Client: The target is a phosphoribosyltransferase domain-containing protein from Thermoprotei: MLPINHGGNEKFQLITWSQVDEAVNKIAEGIGASSFRPDAIVCIMRGGLIPGRLLADRLGIDDIGTIEVKLYISPGQRMERPFLRQPLTLPIKDRKVLLVDDVSDSGLTLQFAVQALSLYMPSDIRTAALYVKPWTKLVPDYYAEQVNKWIIFPWEVGEFKRESNNKNSSK

The starting nanobody is: QVQLAESGGGLVQPGGSLRLSCSASGGLSSNAEMGWYRQAPGKQRELVASIRNNVFVYTNYADSVKGRFTISRDNVEKRVYLEMNNLKPEDTAVYYCNAHENIDSYWGQGTQVTVSS

The two are predicted to dock like this:
Amino acid sequence: MLPINHGGNEKFQLITWSQVDEAVNKIAEGIGASSFRPDAIVCIMRGGLIPGRLLADRLGIDDIGTIEVKLYISPGQRMERPFLRQPLTLPIKDRKVLLVDDVSDSGLTLQFAVQALSLYMPSDIRTAALYVKPWTKLVPDYYAEQVNKWIIFPWEVGEFKRESNNKNSSK
Amino acid sequence: QVQLAESGGGLVQPGGSLRLSCSASGGLSSNAEMGWYRQAPGKQRELVASIRNNVFVYTNYADSVKGRFTISRDNVEKRVYLEMNNLKPEDTAVYYCNAHENIDSYWGQGTQVTVSS
């Protein structure tokens, strides 16, 4: 007997720390089963920071760097344009890099980040995200699960509460 | 379910050439890593070459085959090729097609390549 679920009505999914741990474990297992042995992690700020730190621990990687990519729609433009808001400072030349984000939604951020990192001449770049949307244009090389709801991570509780209070206190 | 089928193996003289082909069926995504491993009698299976199409094409080769072997992939079709040139007796092995997607790994049945006089 299958449980009946009201899931079709909800627009978002709250993720627990336990679910984050499970997703990180799945990604670490996937890397271990592949031929890839990264020696550096680059986190896409901000979403990739916590997933990347957790993967660094699971994989035994000491070198962690960050980049920040922003997507911008100029007035009168219909396409989002990525740019580097914060560049990488970790040396990655000739290194095997795992590039980490929390979710691959449109795939534009991850795609641009791979292009940006390639300019630093790593020997290999592979991508990871905890979750992937079915409509993404770039499926990460490693991910735990496909999801189609808006994800709220446990480290985003404060942001979620502030958005809720603003809606309640304003028009 | 993903299935891989190799073809193109055979007997060849030293210095000769072969082209291996691997086709995938059963829902493998176009961005999966595909490649070739080989296993000679009494030896462990080793990576020969791999190819991954993401933002860029990434290839990886074993040191023993660099400059002699070339991996390529048909991005429209789910096929991968291994061009093997200047073959040596040390290249004699069963060659296995491999695909890796996320946490899943798939293997073909293997095709024999024999390099002898």

How does it sit?

Consultant: Every structure and outcome here is computed, and none is measured. Numbering runs sequentially along each chain. In the binder's CDR1, Asn31 hydrogen-bonds to the backbone of target Val139, and Glu33 forms a salt bridge with target Arg126. In CDR2, Arg52 pairs with target Asp124 and Asp141, Asn54 hydrogen-bonds to that same Asp141, and Val55 and Phe56 lie on the target helix around Val114. In CDR3, His100 and Ile103 meet target Gly30, while Asn102 reaches target Tyr143.

Client: Rate the trial combining Y58P, H100F and N102D as positive, negative or null for affinity.

Consultant: Strongly negative, by prediction. Binder Tyr58 only grazes the target, but His100 and Asn102 hydrogen-bond to the target backbone at Gly30 and Tyr143. The variant has no reliable placement, and no single replacement can be blamed.

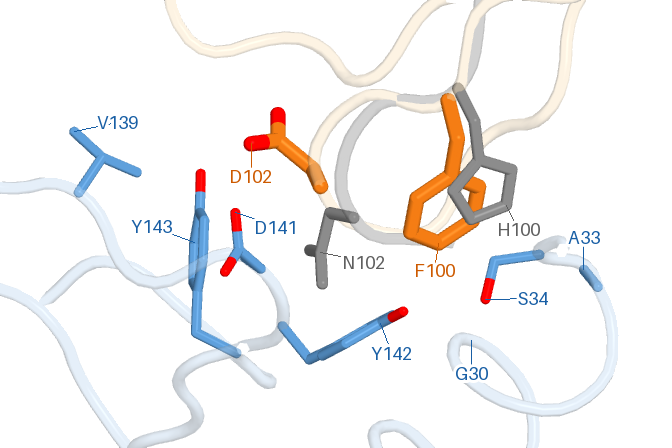
H100F and N102D near target Gly30 and Tyr143, with old side chains gray, new ones orange and target residues blue. Dashes in these pictures mark polar contacts in a single prediction; the text goes by what most predictions agree on, which may be fewer bonds.

Client: Does N102I undermine what the incumbent, our best design so far, does well?

Consultant: Yes, it is predicted to undermine it badly. Binder Asn102 rests against target Tyr143 and bonds to its backbone, whereas with isoleucine no convincing complex emerges. A hydrocarbon side chain cannot hydrogen-bond, which may be why.

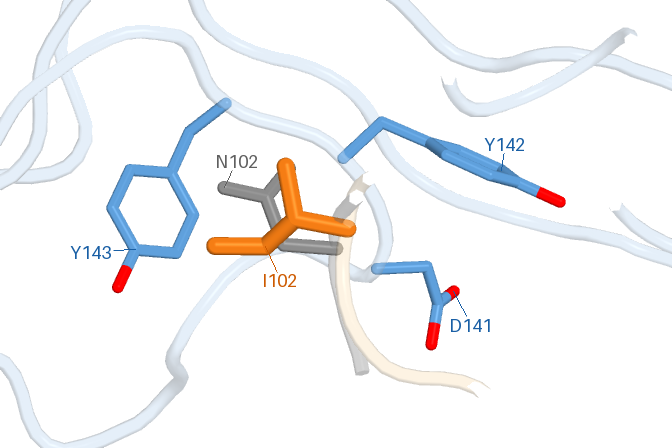
N102I beside target Asp141, Tyr142 and Tyr143.

Client: Say we put Y58T, N102S and I103Y into the binder. Gain, loss or no real change?

Consultant: A large predicted loss. No dependable pose remains. Serine may be too short to reach the backbone of target Tyr143, and tyrosine may crowd target Gly30, but these effects aren't separated.

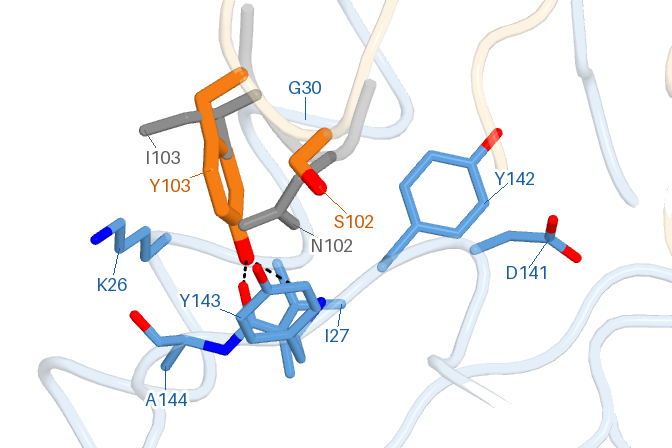
I103Y and N102S near target Lys26, Gly30 and Tyr143.

Client: How would you rate N54M for affinity?

Consultant: Negative, as modelled. Binder Asn54 hydrogen-bonds to target Asp141, and the methionine variant cannot be placed with confidence. That carboxylate probably prefers a compact hydrogen-bond donor to a long nonpolar neighbor.

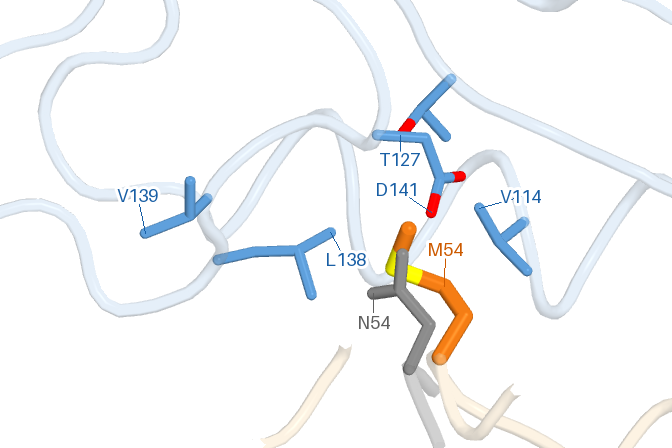
N54M among target Leu138, Val139 and Asp141.

Client: Does R52Y undermine the incumbent?

Consultant: Yes, severely, the prediction says. Besides its salt bridges, binder Arg52 bonds to the backbone of target Ile125 and presses against the like-charged target Arg126. Tyrosine leaves no trustworthy pose, perhaps because a rigid, bulky ring fits this polar patch poorly.

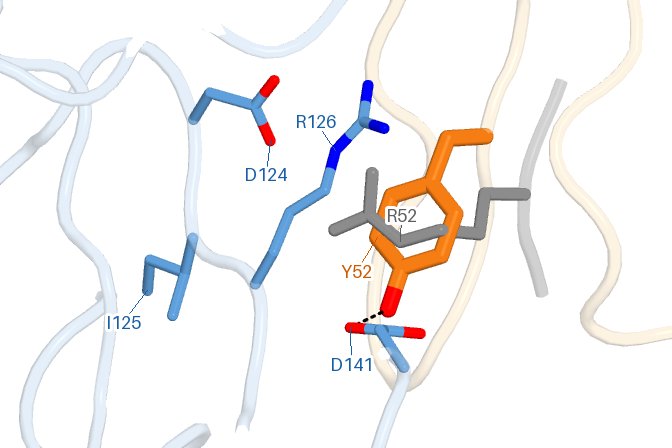
R52Y facing target Asp124, Ile125, Arg126 and Asp141.

Client: Suppose we introduce N53K. Gain, loss or no real change?

Consultant: A predicted gain, making this the incumbent. Neither side chain at this CDR2 position holds a lasting contact with the target, and binder Arg52 stops nestling against target Asp141, though their salt bridge stays. The contacts don't explain the improvement.

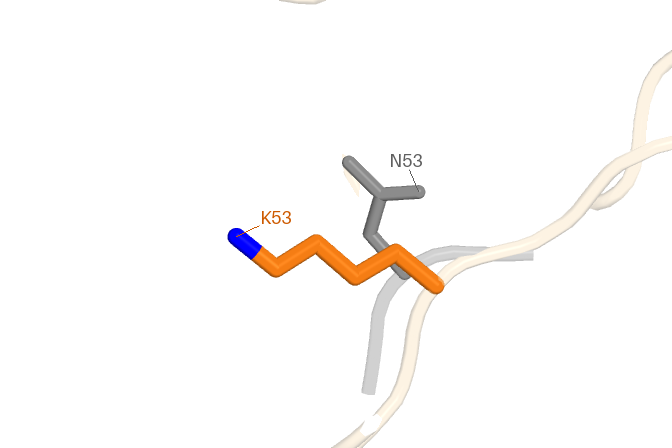
N53K, with no target residue near enough to draw.

Client: Is H100A positive, negative or null?

Consultant: Negative for predicted affinity. Binder His100 bonds to the backbone of target Gly30 and leans on target Ala33 and Ser34. Alanine keeps no steady hold here, presumably for lack of reach.

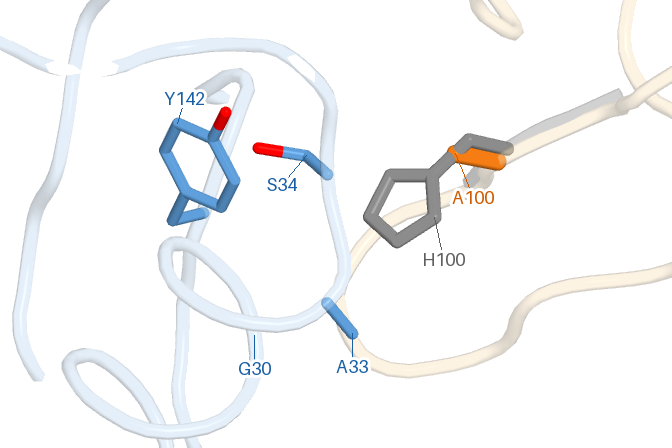
H100A near target Gly30, Ala33 and Ser34.

Client: Does F56L undercut what the incumbent does well?

Consultant: No, it is expected to keep pace, and the incumbent stays. Binder Phe56 covers target Val114, Gln115 and Ser118, while leucine keeps only Val114. New contacts may compensate: binder Leu47 meets target Ser35, and binder Asn54 bonds to the backbone of target Val139 and settles against Asp141.

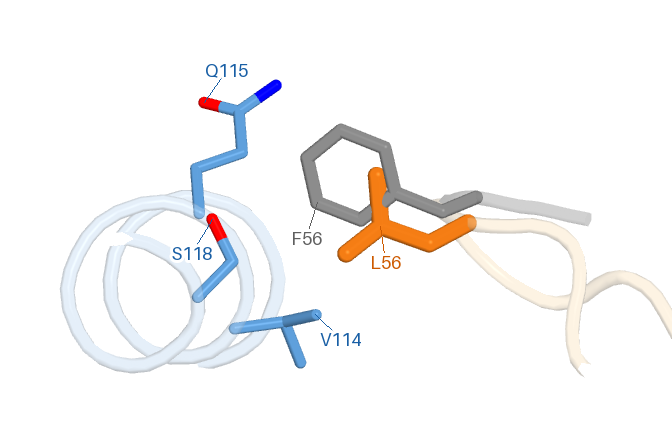
F56L against target Val114, Gln115 and Ser118.

Client: Say we make R52Y with Lys53 now in the binder. Gain, loss or neither?

Consultant: A large computed loss. Arginine's network around target Asp124 and Asp141 again gives way to no credible pose, so the neighboring lysine doesn't rescue the ring.

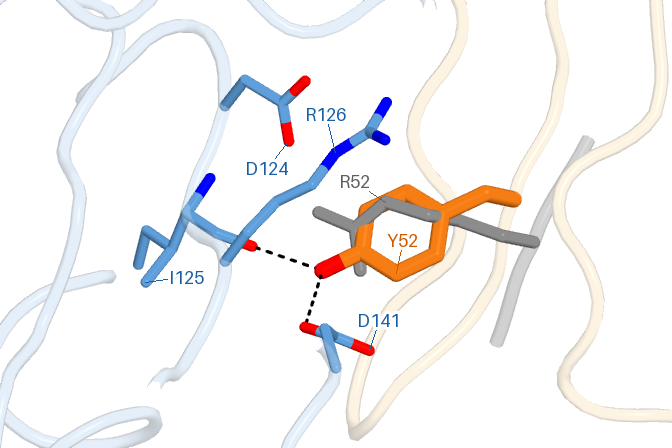
R52Y beside target Asp124, Arg126 and Asp141.

Client: Rate N102L for affinity.

Consultant: Strongly negative, in the prediction. Leucine is about asparagine's size but lacks the amide for bonding to the backbone of target Tyr143, and the binder finds no clear seat. As with isoleucine, bulk apparently cannot stand in for polarity.

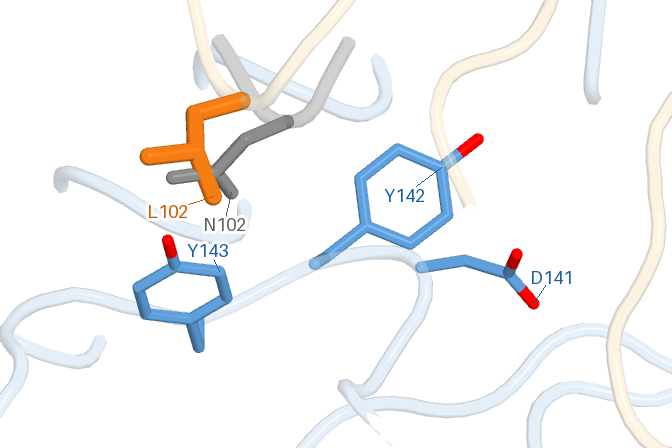
N102L next to target Asp141, Tyr142 and Tyr143.

Client: Does R52S undermine the incumbent's strengths?

Consultant: No, it builds on them, with a large predicted gain, and becomes the incumbent. Serine gives up the salt bridges and only brushes target Asp124 and Arg126. Meanwhile binder Glu33 and Leu47 close against target Ser35, and binder Ser50 hydrogen-bonds to it. I infer that a small residue relieves repulsion from Arg126 and lets this face settle. Tyrosine also removes the charge, so size seems to matter.

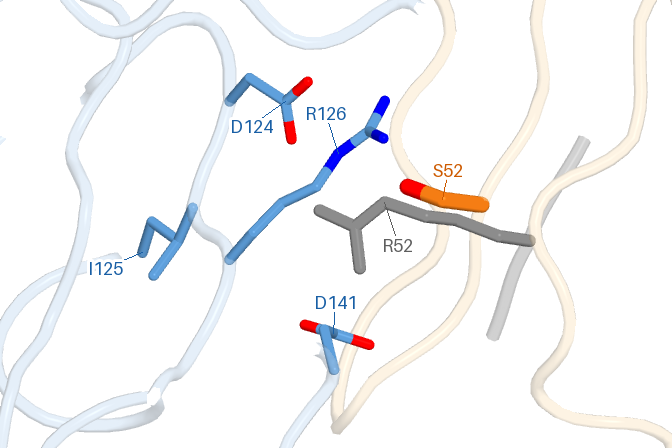
R52S facing target Asp124, Ile125, Arg126 and Asp141.

Client: Suppose we combine N31S, K53L and I103D. Gain, loss or no real change?

Consultant: A large loss is predicted. Binder Asn31 and Lys53 only skim target Asp141, Ile103 rests on target Gly30, and the variant has no reliable pose. Aspartate might be repelled by nearby target Glu29, but this trial can't isolate that.

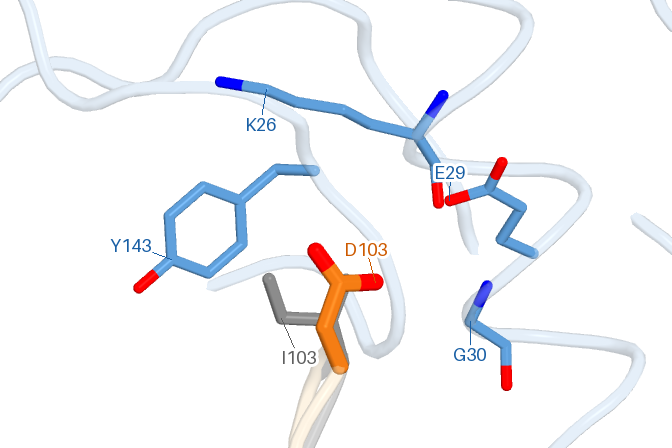
I103D laid onto the earlier design's pose, near target Lys26, Glu29 and Gly30.

Client: Positive, negative or null for T59S?

Consultant: Null, as computed, so it isn't kept. Binder Thr59 scarcely reaches target Ser123, so serine probably has little to lose by letting go. Binder Asn54 gains a bond to the backbone of target Val139, without evident benefit.

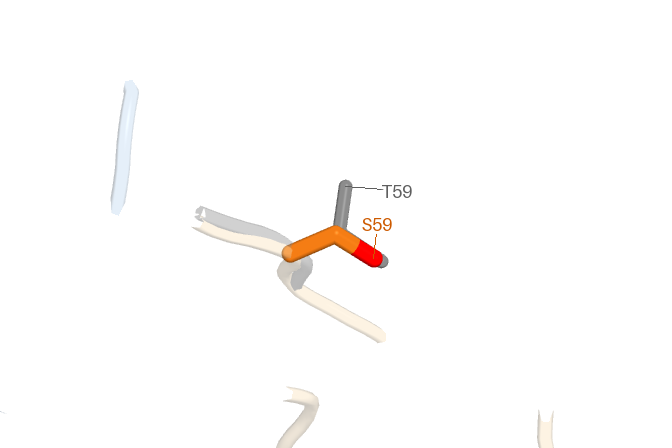
T59S, with no target residue within drawing range.

Client: Does S105N undermine the incumbent?

Consultant: Yes, modelled binding weakens. Both residues at this CDR3 position bond to the backbone of target Ala33, but binder Glu33 loses its close fit against target Ser35. The longer side chain may nudge the binder out of place.

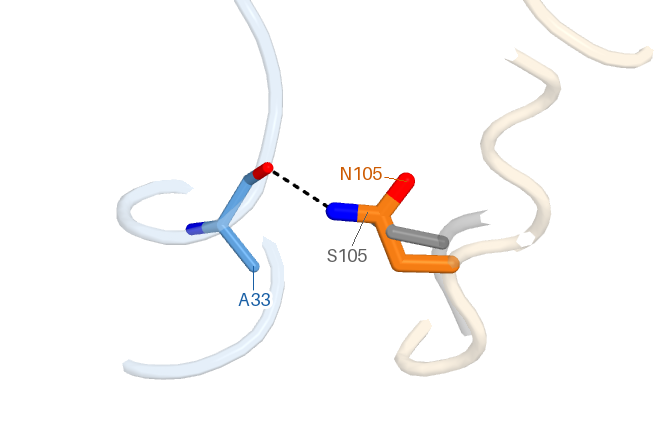
S105N beside target Ala33.

Client: Say we add K53Q, V55I and T59V. Gain, loss or neither?

Consultant: No real change is predicted, and the incumbent stands. Binder positions 53 and 59 shed faint contacts, while Asn54 picks up the backbone of target Val139. Binder Ile55 keeps target Gln111 and Val114 and trades Gln115 for Leu138, suggesting room for either branched hydrophobic residue.

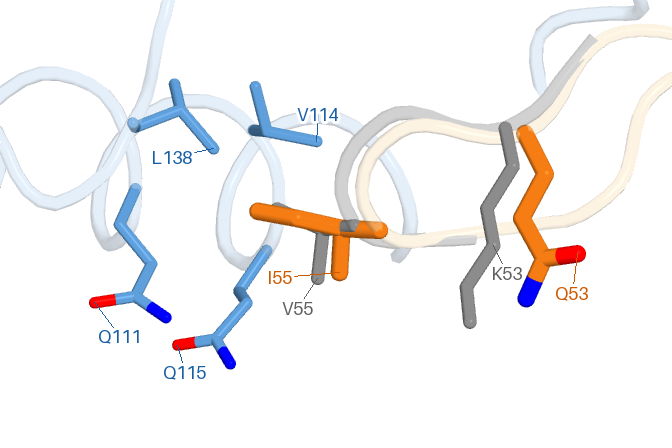
V55I and K53Q, with target Gln111, Val114, Gln115 and Leu138.

Client: Rate F56L, H100A and I103V together.

Consultant: Positive for predicted affinity, and all are carried forward. Binder Leu56 keeps only target Val114, Ala100 keeps only target Ser34, and Val103 shifts from target Gly30 to Lys26 and Glu29. Binder Asn54 gains the bond to target Val139, and binder Val55 reaches target Leu138. Alone, F56L is neutral and H100A harmful, but those trials precede R52S, so the difference could reflect that background, I103V or the combination.

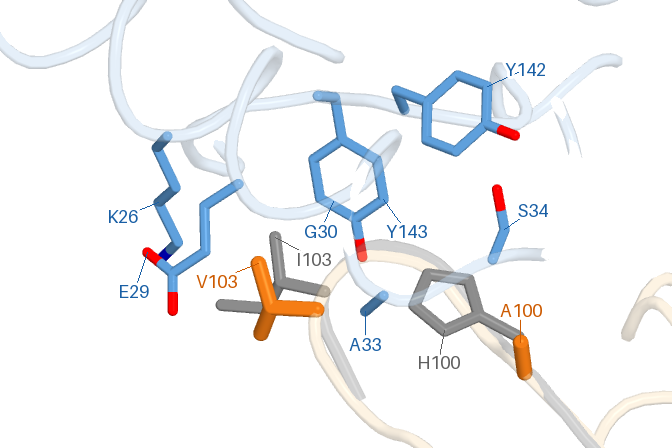
H100A and I103V near target Lys26, Glu29, Gly30 and Ser34.

Client: Which design comes out best overall?

Consultant: The one carrying R52S, N53K, F56L, H100A and I103V: QVQLAESGGGLVQPGGSLRLSCSASGGLSSNAEMGWYRQAPGKQRELVASISKNVLVYTNYADSVKGRFTISRDNVEKRVYLEMNNLKPEDTAVYYCNAAENVDSYWGQGTQVTVSS

It is predicted to bind far better than the start, with a confidently modelled interface.

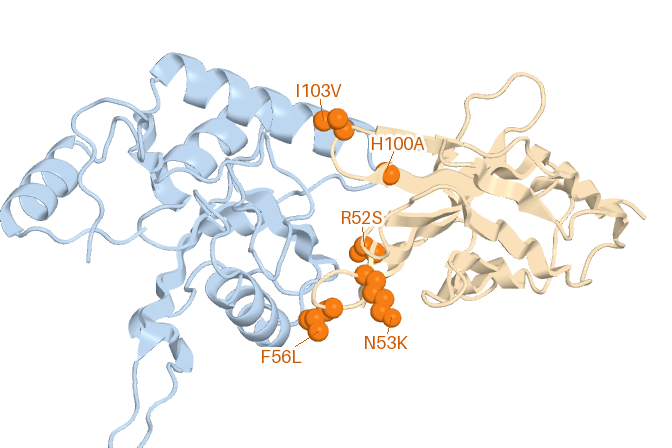
The whole final complex, with the target pale blue, the binder pale orange and side chains that differ from the start as orange spheres.

Client: So what does this target want from a binder?

Consultant: The predictions favor asparagine at binder position 102, bonding to the backbone of target Tyr143, and at 54, bonding to target Val139 and Asp141. They favor a small serine at 52, with binder Glu33 pairing with target Arg126 and joining binder Leu47 and Ser50 around target Ser35. Binder Tyr58 lies along target Ser123 to Ile125, and framework Asn60 bonds to target Asp124.

Modest hydrophobic side chains suit the helices: binder Val55 and Leu56 on target Val114, and binder Val103 on target Lys26 and Glu29. Lysine at 53 helps for unclear reasons, and alanine at 100 is favored only in combination. The predictions argue against nonpolar replacements for Asn54 or Asn102, a bulky ring at 52, and lengthening binder Ser105 to asparagine.